Designing a minibinder against SycD

The target is SycD, the type III secretion chaperone protein for YopD, from Photobacterium.

Target sequence: MTTAAVDASLMQEIDKYLSGGGTIGELYELSPETLETFYQVGYGLYQGGSYAEAEKVFRFLCLFDHYGLRHFIALGSCLQMQKQYQPAIESFSYAGVLDCTDPRPPFHAAECYLALGQREKAKSGFYAASQLSEKHSQFDELCSRAANLHRQLDASTQETMNESSQSA

Starting binder: MKKRDDDSDDLVKKLKVIFKDGFDDIAEAAKALKAPDDDSDDGDEGNEALKKLVLAYIDRFFEGVGDEQFDKLQALIFRSIMR

Structure prediction before any mutation:
Amino acid sequence: MTTAAVDASLMQEIDKYLSGGGTIGELYELSPETLETFYQVGYGLYQGGSYAEAEKVFRFLCLFDHYGLRHFIALGSCLQMQKQYQPAIESFSYAGVLDCTDPRPPFHAAECYLALGQREKAKSGFYAASQLSEKHSQFDELCSRAANLHRQLDASTQETMNESSQSA
Amino acid sequence: MKKRDDDSDDLVKKLKVIFKDGFDDIAEAAKALKAPDDDSDDGDEGNEALKKLVLAYIDRFFEGVGDEQFDKLQALIFRSIMR
Repeated sequence: MTTAAVDASLMQEIDKYLSGGGTIGELYELSPETLETFYQVGYGLYQGGSYAEAEKVFRFLCLFDHYGLRHFIALGSCLQMQKQYQPAIESFSYAGVLDCTDPRPPFHAAECYLALGQREKAKSGFYAASQLSEKHSQFDELCSRAANLHRQLDASTQETMNESSQSA
Repeated sequence: MKKRDDDSDDLVKKLKVIFKDGFDDIAEAAKALKAPDDDSDDGDEGNEALKKLVLAYIDRFFEGVGDEQFDKLQALIFRSIMR
């Protein structure tokens, strides 16, 4: 049996296991306490500006504890700080699937879209973030920023359309 | 919580083909973290040692797994999330 053939069979077995709702961390009997400790180490590295090292920690957590919303947000933030915007957007997108009511994934994805020059996607993300955050006082600052950025982008789009119409 | 049945044990054995030394390093790190020093007076020095231990095990894990296998595992994980 070749290595490639073994990998394909193993990947099918992993896929079957995951479809039952299990995680690799549970399979390896990693305790919630151990996972929390890894998260705190990653968070400390991020706070200290060691984004590449923090990224490794959060990639591990995303792999082993893939229902942990905070791991995907943290991974996305590490990639964003390293200006790796497309991979960051992917990580924030998975976080948004895990909790579609959390305003952080669409807000940070919108920041990445703006950095990539994709203004319409950024505008949509800031709008979504402002709507998701307006009922939660813990997100007041994020809500204010998202609403302002959406308004700025929306006004810029309308001004461009108006100028084109006037010049015609 | 009962940890594993026979099918899960077989899967773990097969996963060792991928994770190799990184798997053993993670299990050892988990034991070290689970039995921390109850005396918190060693806090700052212990925290730096803990960071180095975690990073060393995670670095070994990614070196052992390799990019191709990691990408395959990540794709499976992302598909599970999309379910």

Every structure and binding effect described here comes from computation, and none is an experimental measurement.

Candidate 1. What happens with leucine in place of the binder's Val54 and lysine in place of Leu76? Val54 touches the target's Phe38 and Val41, and Leu76 its Met11, Ile14 and Asp15. Prediction: The pair is predicted to weaken binding greatly. Leu54 keeps the same partners, while Lys76 loses Ile14. A charge may suit that partly hydrophobic patch poorly, though crowding by Leu54 could also contribute. The starting design remains the running best.

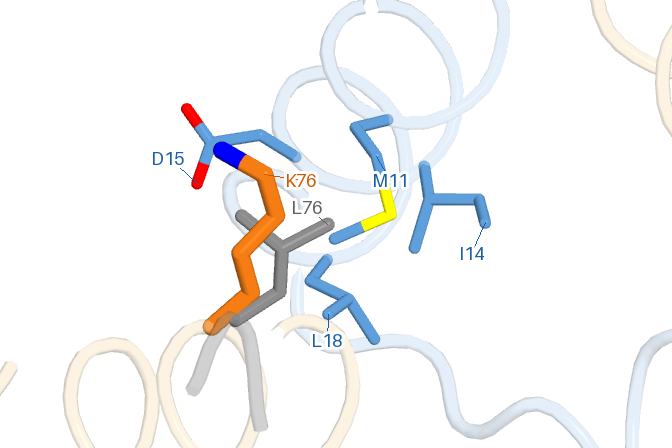
Lysine in place of Leu76 (old side chain gray, new orange), with the target's Met11, Ile14, Asp15 and Leu18 in blue. Here and below, any dashes link polar atoms that lie close in one sampled model; the text goes by what most predictions agree on, which may be fewer bonds.

Candidate 2. How does the binder fare with valine in place of Arg4 and methionine in place of Lys51? Arg4 forms a salt bridge with the target's Glu29 and a hydrogen bond to its Leu27 backbone; Lys51 rests on its Val41. Prediction: Modelled binding stays about the same, so neither change is kept. Val4 has no lasting contact, while Met51 adds the target's Gly44 and Leu45. The effects may cancel, or both may be small.

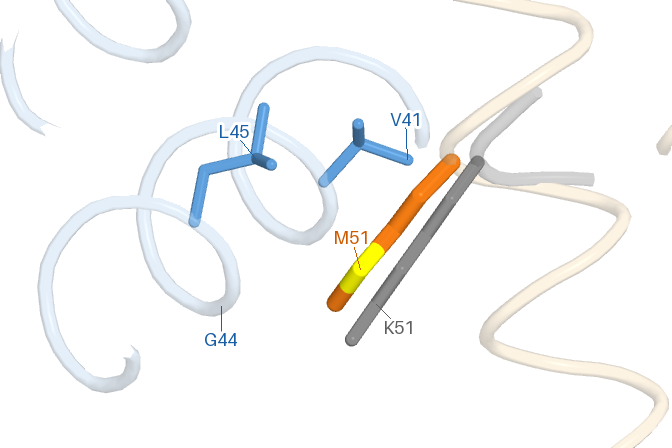
Methionine in place of Lys51, with the target's Val41, Gly44 and Leu45.

Candidate 3. What about alanine in place of the binder's Arg4, the loop residue paired with the target's Glu29 and Leu27? Prediction: No appreciable shift in binding is expected, and the running best stands. Ala4 makes neither polar contact, which suggests they are worth little, perhaps because water competes for them.

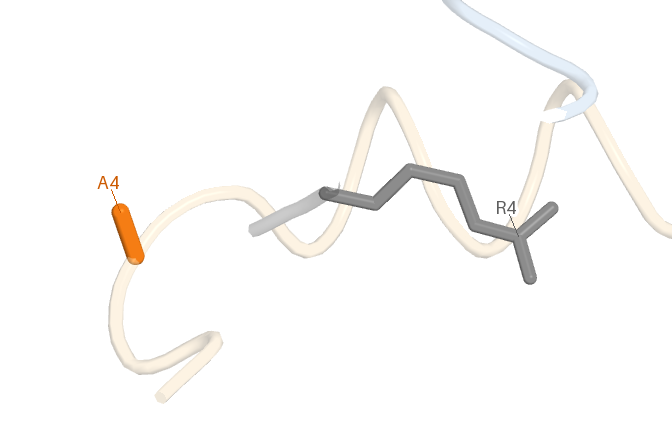
Alanine in place of Arg4, with the old binder overlaid on the new pose and no target residue near enough to draw.

Candidate 4. What follows from phenylalanine in place of the binder's Leu15 and methionine in place of Phe19? Both original residues touch the target's Tyr28; Leu15 also meets its Ile14, and Phe19 its Phe64. Prediction: This candidate is predicted to weaken binding and is dropped. Phe15 loses Ile14, while Met19 keeps its partners and adds Phe60. Either a bulky ring at 15 or a missing ring at 19 could spoil the fit against this aromatic surface.

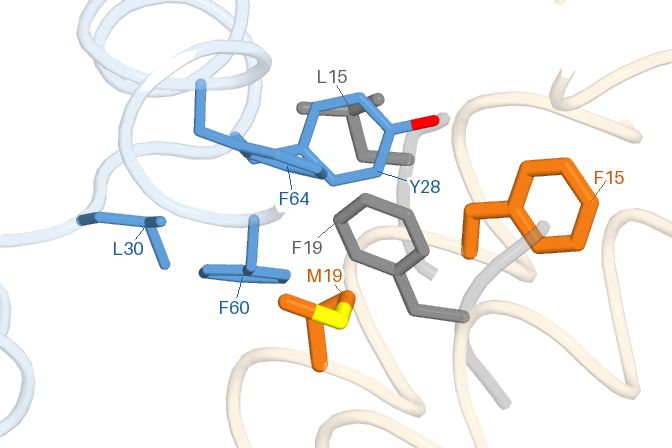
Phenylalanine in place of Leu15 and methionine in place of Phe19, with the old binder overlaid on the new pose, near the target's Tyr28, Leu30, Phe60 and Phe64.

Candidate 5. What is the effect of histidine in place of the binder's Lys3, a loop residue without a stable target contact? Prediction: Computed binding is essentially unchanged, and Lys3 stays. His3 finds no partner either, so this position probably lies outside the interface.

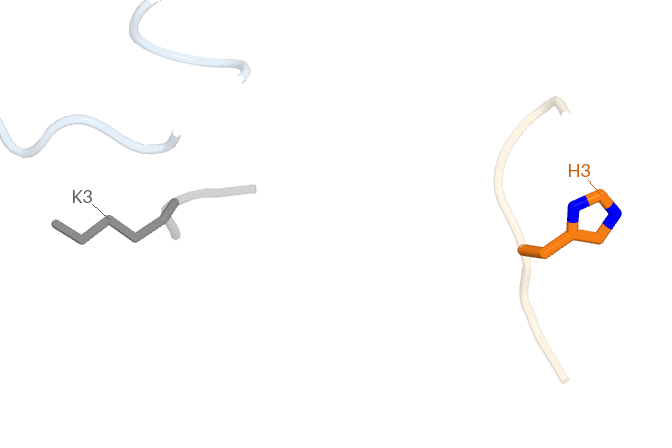
Histidine in place of Lys3, with the old binder overlaid on the new pose and no target residue within drawing range.

Candidate 6. What does valine in place of the binder's Ile77 do? The isoleucine, in the fourth helix, lies against the target's Leu18, Leu63 and His66. Prediction: Valine is predicted to strengthen binding, giving a new running best. It keeps all these partners with one carbon fewer, and the binder's Phe23 now reaches the target's Leu30 and Phe60. A smaller hydrophobic side chain may let the helices settle more comfortably.

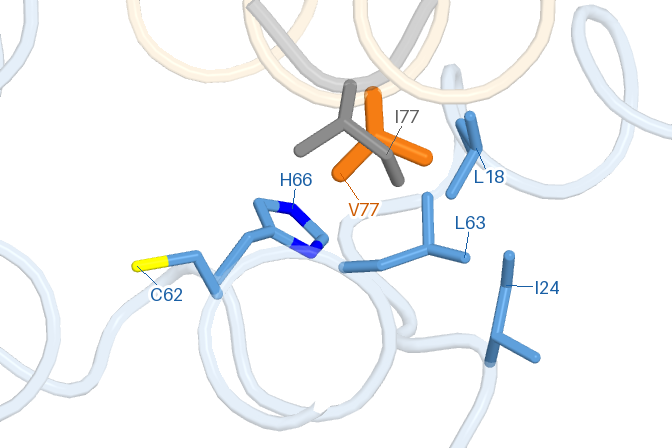
Valine in place of Ile77, with the target's Leu18, Ile24, Cys62, Leu63 and His66.

Candidate 7. How does histidine in place of the binder's Lys51, which rests on the target's Val41, compare? Prediction: Binding is expected to hold about level, and the change is not kept. His51 adds the target's Gly44. As with methionine earlier, extra contact here brings no evident gain, suggesting a tolerant position.

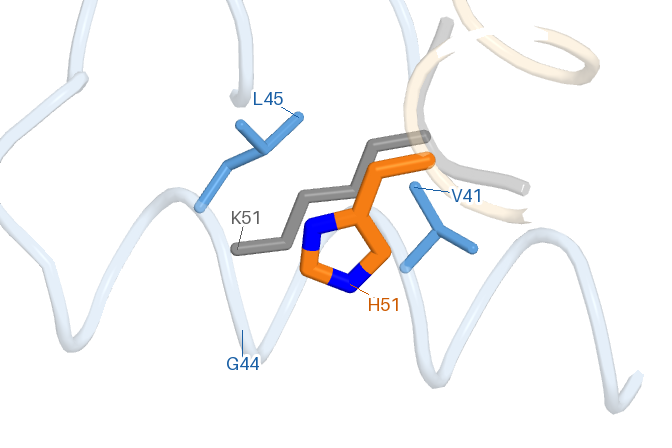
Histidine in place of Lys51, with the target's Val41, Gly44 and Leu45.

Candidate 8. What comes of threonine in place of the binder's Val17 and tyrosine in place of Lys20? Val17 has no regular partner, and Lys20 makes a backbone hydrogen bond with the target's Tyr28. Prediction: The pair leaves modelled binding much as it is and is set aside. Thr17 only grazes the target's Ala4, and Tyr20 holds no contact, so that hydrogen bond appears dispensable.

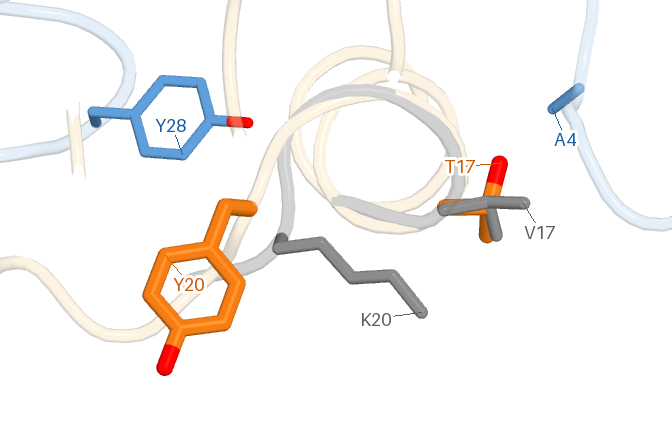
Tyrosine in place of Lys20 and threonine in place of Val17, with the target's Ala4 and Tyr28.

Candidate 9. What if the binder has glutamine in place of Ile58 and alanine in place of Val77? Ile58 sits among the target's Phe38, Lys56, Val57 and Phe60, and Val77 against its Leu18, Leu63 and His66. Prediction: These changes are predicted to weaken binding sharply, so both are dropped. Gln58 loses Phe38 and Lys56, and Ala77 retains only His66. A polar amide probably suits the greasy site poorly, and alanine may be too short to reach the leucines; their shares cannot be separated.

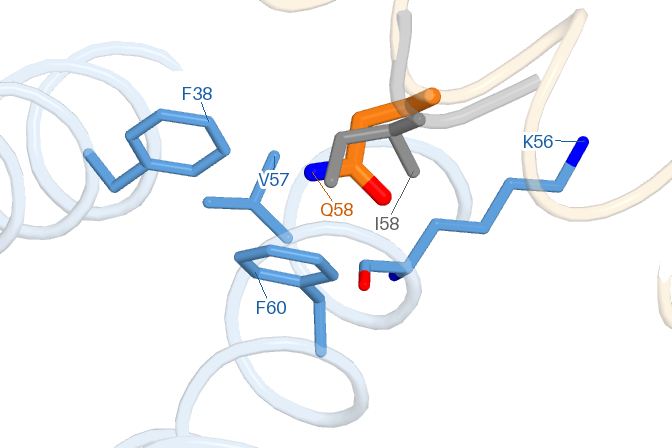
Glutamine in place of Ile58, with the target's Phe38, Lys56, Val57 and Phe60.

Candidate 10. What results from alanine in place of the binder's Phe70 and tyrosine in place of Leu73? Phe70 lies on the target's Arg59 and Leu63, and Leu73 on its Val6. Prediction: Together they are expected to weaken binding by a large margin, and the running best stands. Ala70 loses its hold on the target, while Tyr73 trades Val6 for Met11 and Ile14. Removing one ring may leave a gap, and adding the other may disturb the packing near the target's N-terminus.

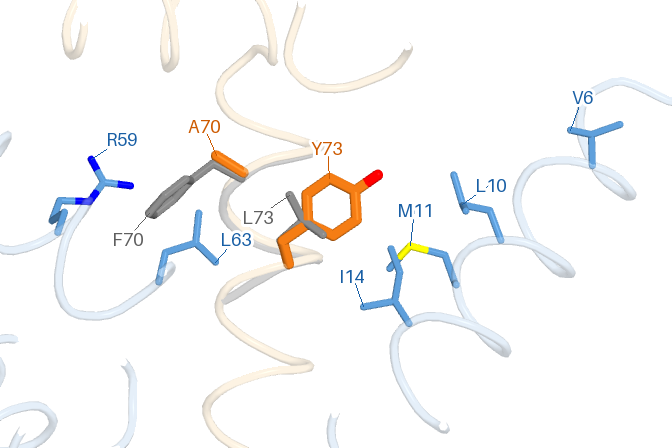
Tyrosine in place of Leu73 and alanine in place of Phe70, with the target's Val6, Leu10, Met11, Ile14, Arg59 and Leu63.

Candidate 11. What happens with isoleucine in place of the binder's Phe78, which touches the target's Cys62, Phe72 and Tyr94? Prediction: Computed binding is about equal, so Phe78 stays. Ile78 loses Cys62 but keeps both aromatic partners, suggesting that a ring is unnecessary here.

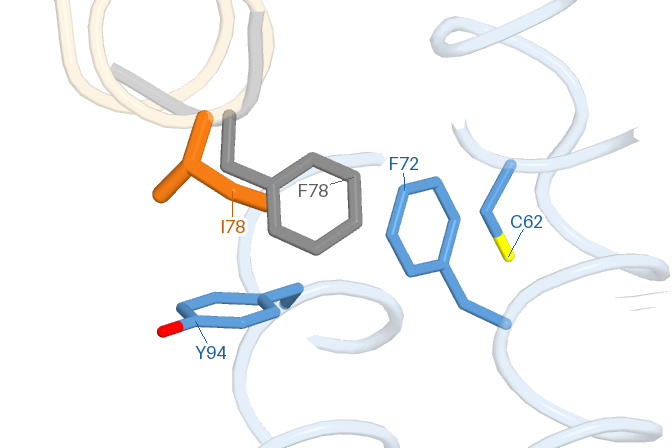
Isoleucine in place of Phe78, with the target's Cys62, Phe72 and Tyr94.

Candidate 12. And with isoleucine in place of the binder's Phe78 plus alanine in place of Ile81? Phe78 has the partners just named, and Ile81 touches the target's His66, Phe72, Tyr94, Val97 and Leu98. Prediction: The combination is predicted to strengthen binding and becomes the running best. Ile78 now meets only Tyr94, and Ala81 meets Tyr67 and Tyr94. Since Ile78 alone makes little difference, Ala81 seems responsible, at least alongside it. The reduced packing does not explain the gain, though the helix end may sit with less strain.

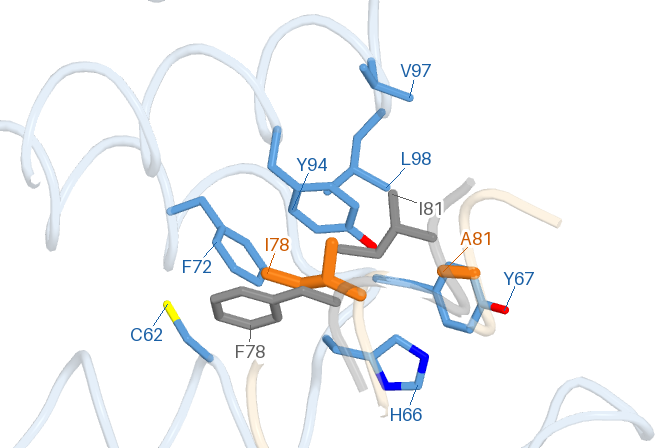
Alanine in place of Ile81 and isoleucine in place of Phe78, with the target's Cys62, His66, Tyr67, Phe72, Tyr94, Val97 and Leu98.

Candidate 13. What do arginine in place of the binder's Lys2 and phenylalanine in place of Asp21 do? Neither original loop residue holds a target contact. Prediction: Little change in binding is expected, and neither is adopted. Arg2 just brushes the target's Glu29 and Phe21 finds no partner, so both probably stay largely in solvent.

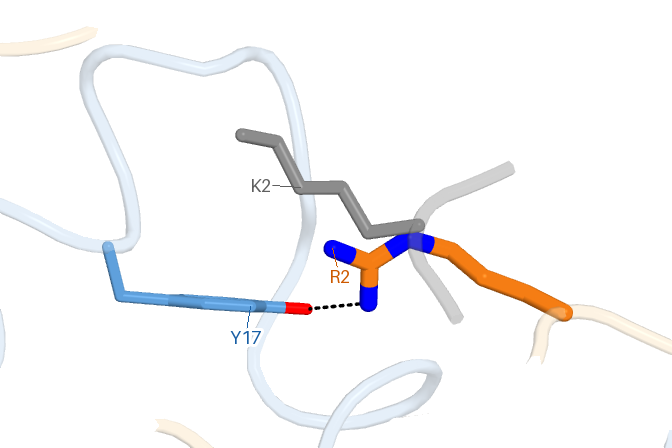
Arginine in place of Lys2, with the old binder overlaid on the new pose, near the target's Tyr17.

Candidate 14. How about alanine in place of the binder's Asp21 and glutamate in place of Phe70? Asp21 has no target partner, while Phe70 covers the target's Arg59 and Leu63. Prediction: The changes are predicted to weaken binding and are discarded. Ala21 remains unengaged; Glu70 forms a salt bridge with Arg59 but loses Leu63. Position 70 is the likelier cause, as a charge pair may not repay the lost hydrophobic packing.

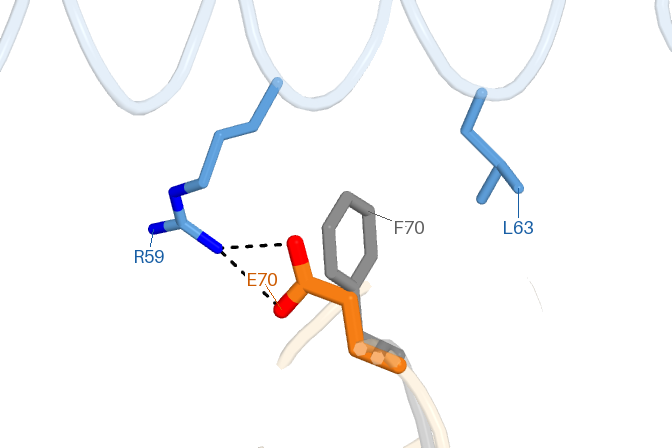
Glutamate in place of Phe70, with the target's Arg59 and Leu63.

Candidate 15. What follows from isoleucine in place of the binder's Lys13 and methionine in place of Lys16? Lys13 has no lasting target contact, and Lys16 leans on the target's Tyr28. Prediction: This pair is expected to strengthen binding and is carried forward as the running best. Ile13 has no partner, while Met16 lies against Tyr28 and makes a backbone hydrogen bond with it. Uncharged methionine may suit the ring better, but neither change is tested alone.

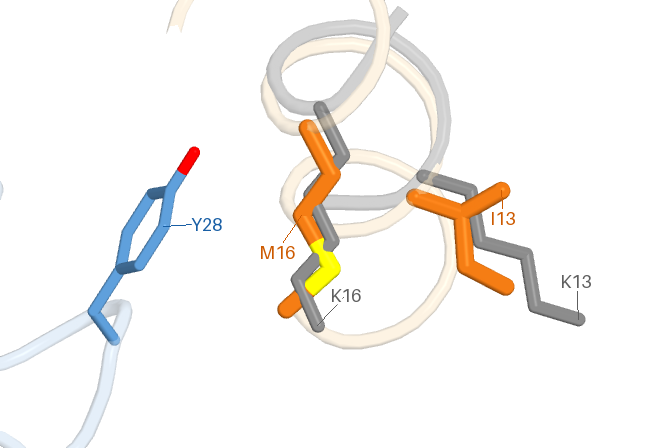
Methionine in place of Lys16 and isoleucine in place of Lys13, with the target's Tyr28.

Candidate 16. What is the effect of threonine in place of the binder's Ile26 and arginine in place of Lys34? Ile26 touches the target's Phe38, and Lys34 skims its Glu33. Prediction: The two are predicted to weaken binding, so neither is kept. Thr26 loses Phe38, while Arg34 packs against and hydrogen bonds to the target's Thr37. The new polar contact may fail to make up for lost hydrophobic cover.

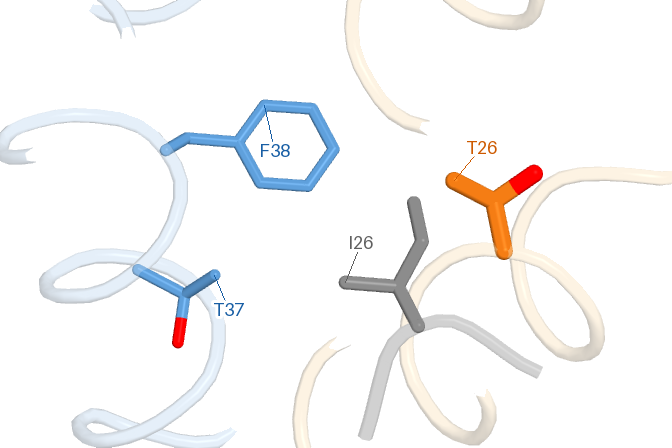
Threonine in place of Ile26, with the target's Thr37 and Phe38.

The best design overall is candidate 15, carrying Ile13, Met16, Val77, Ile78 and Ala81. It is predicted to bind far more strongly than the starting design, with a confidently modelled interface.

Final binder: MKKRDDDSDDLVIKLMVIFKDGFDDIAEAAKALKAPDDDSDDGDEGNEALKKLVLAYIDRFFEGVGDEQFDKLQALVIRSAMR

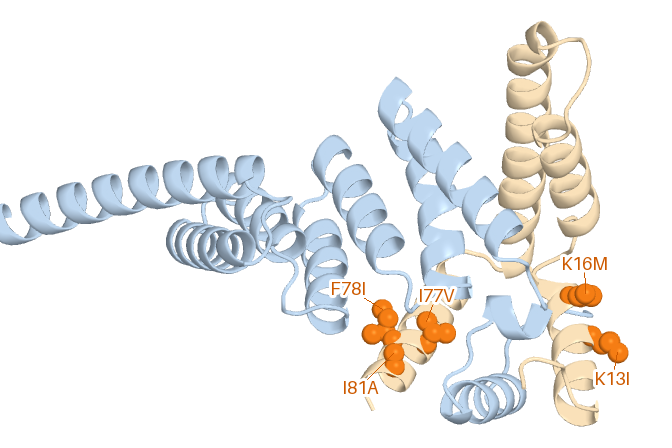
The whole final complex, with the target pale blue, the binder pale orange and side chains that differ from the start as orange spheres.

What does SycD want from a binder? The predictions favor broad hydrophobic cover. The binder's Leu15, Met16 and Phe19 gather around the target's Tyr28, while Phe23, Ile26, Val54, Ile58 and Phe61 cover the surface formed by its Phe38, Val41, Phe60 and Phe64. In the binder's fourth helix, they favor phenylalanine at 70 over the target's Arg59 and Leu63, leucines at 73 and 76, a compact valine at 77 and, alongside Ile78, a small alanine at 81. Binder positions 3, 4 and 51 appear tolerant.

The predictions argue against polar or charged side chains at binder positions 26, 58, 70 and 76, alanine at 70 or 77, and larger rings at 15 or 73, although each warning comes from paired changes. Overall, they favor well-fitted nonpolar side chains over added bulk or a salt bridge gained at the expense of packing.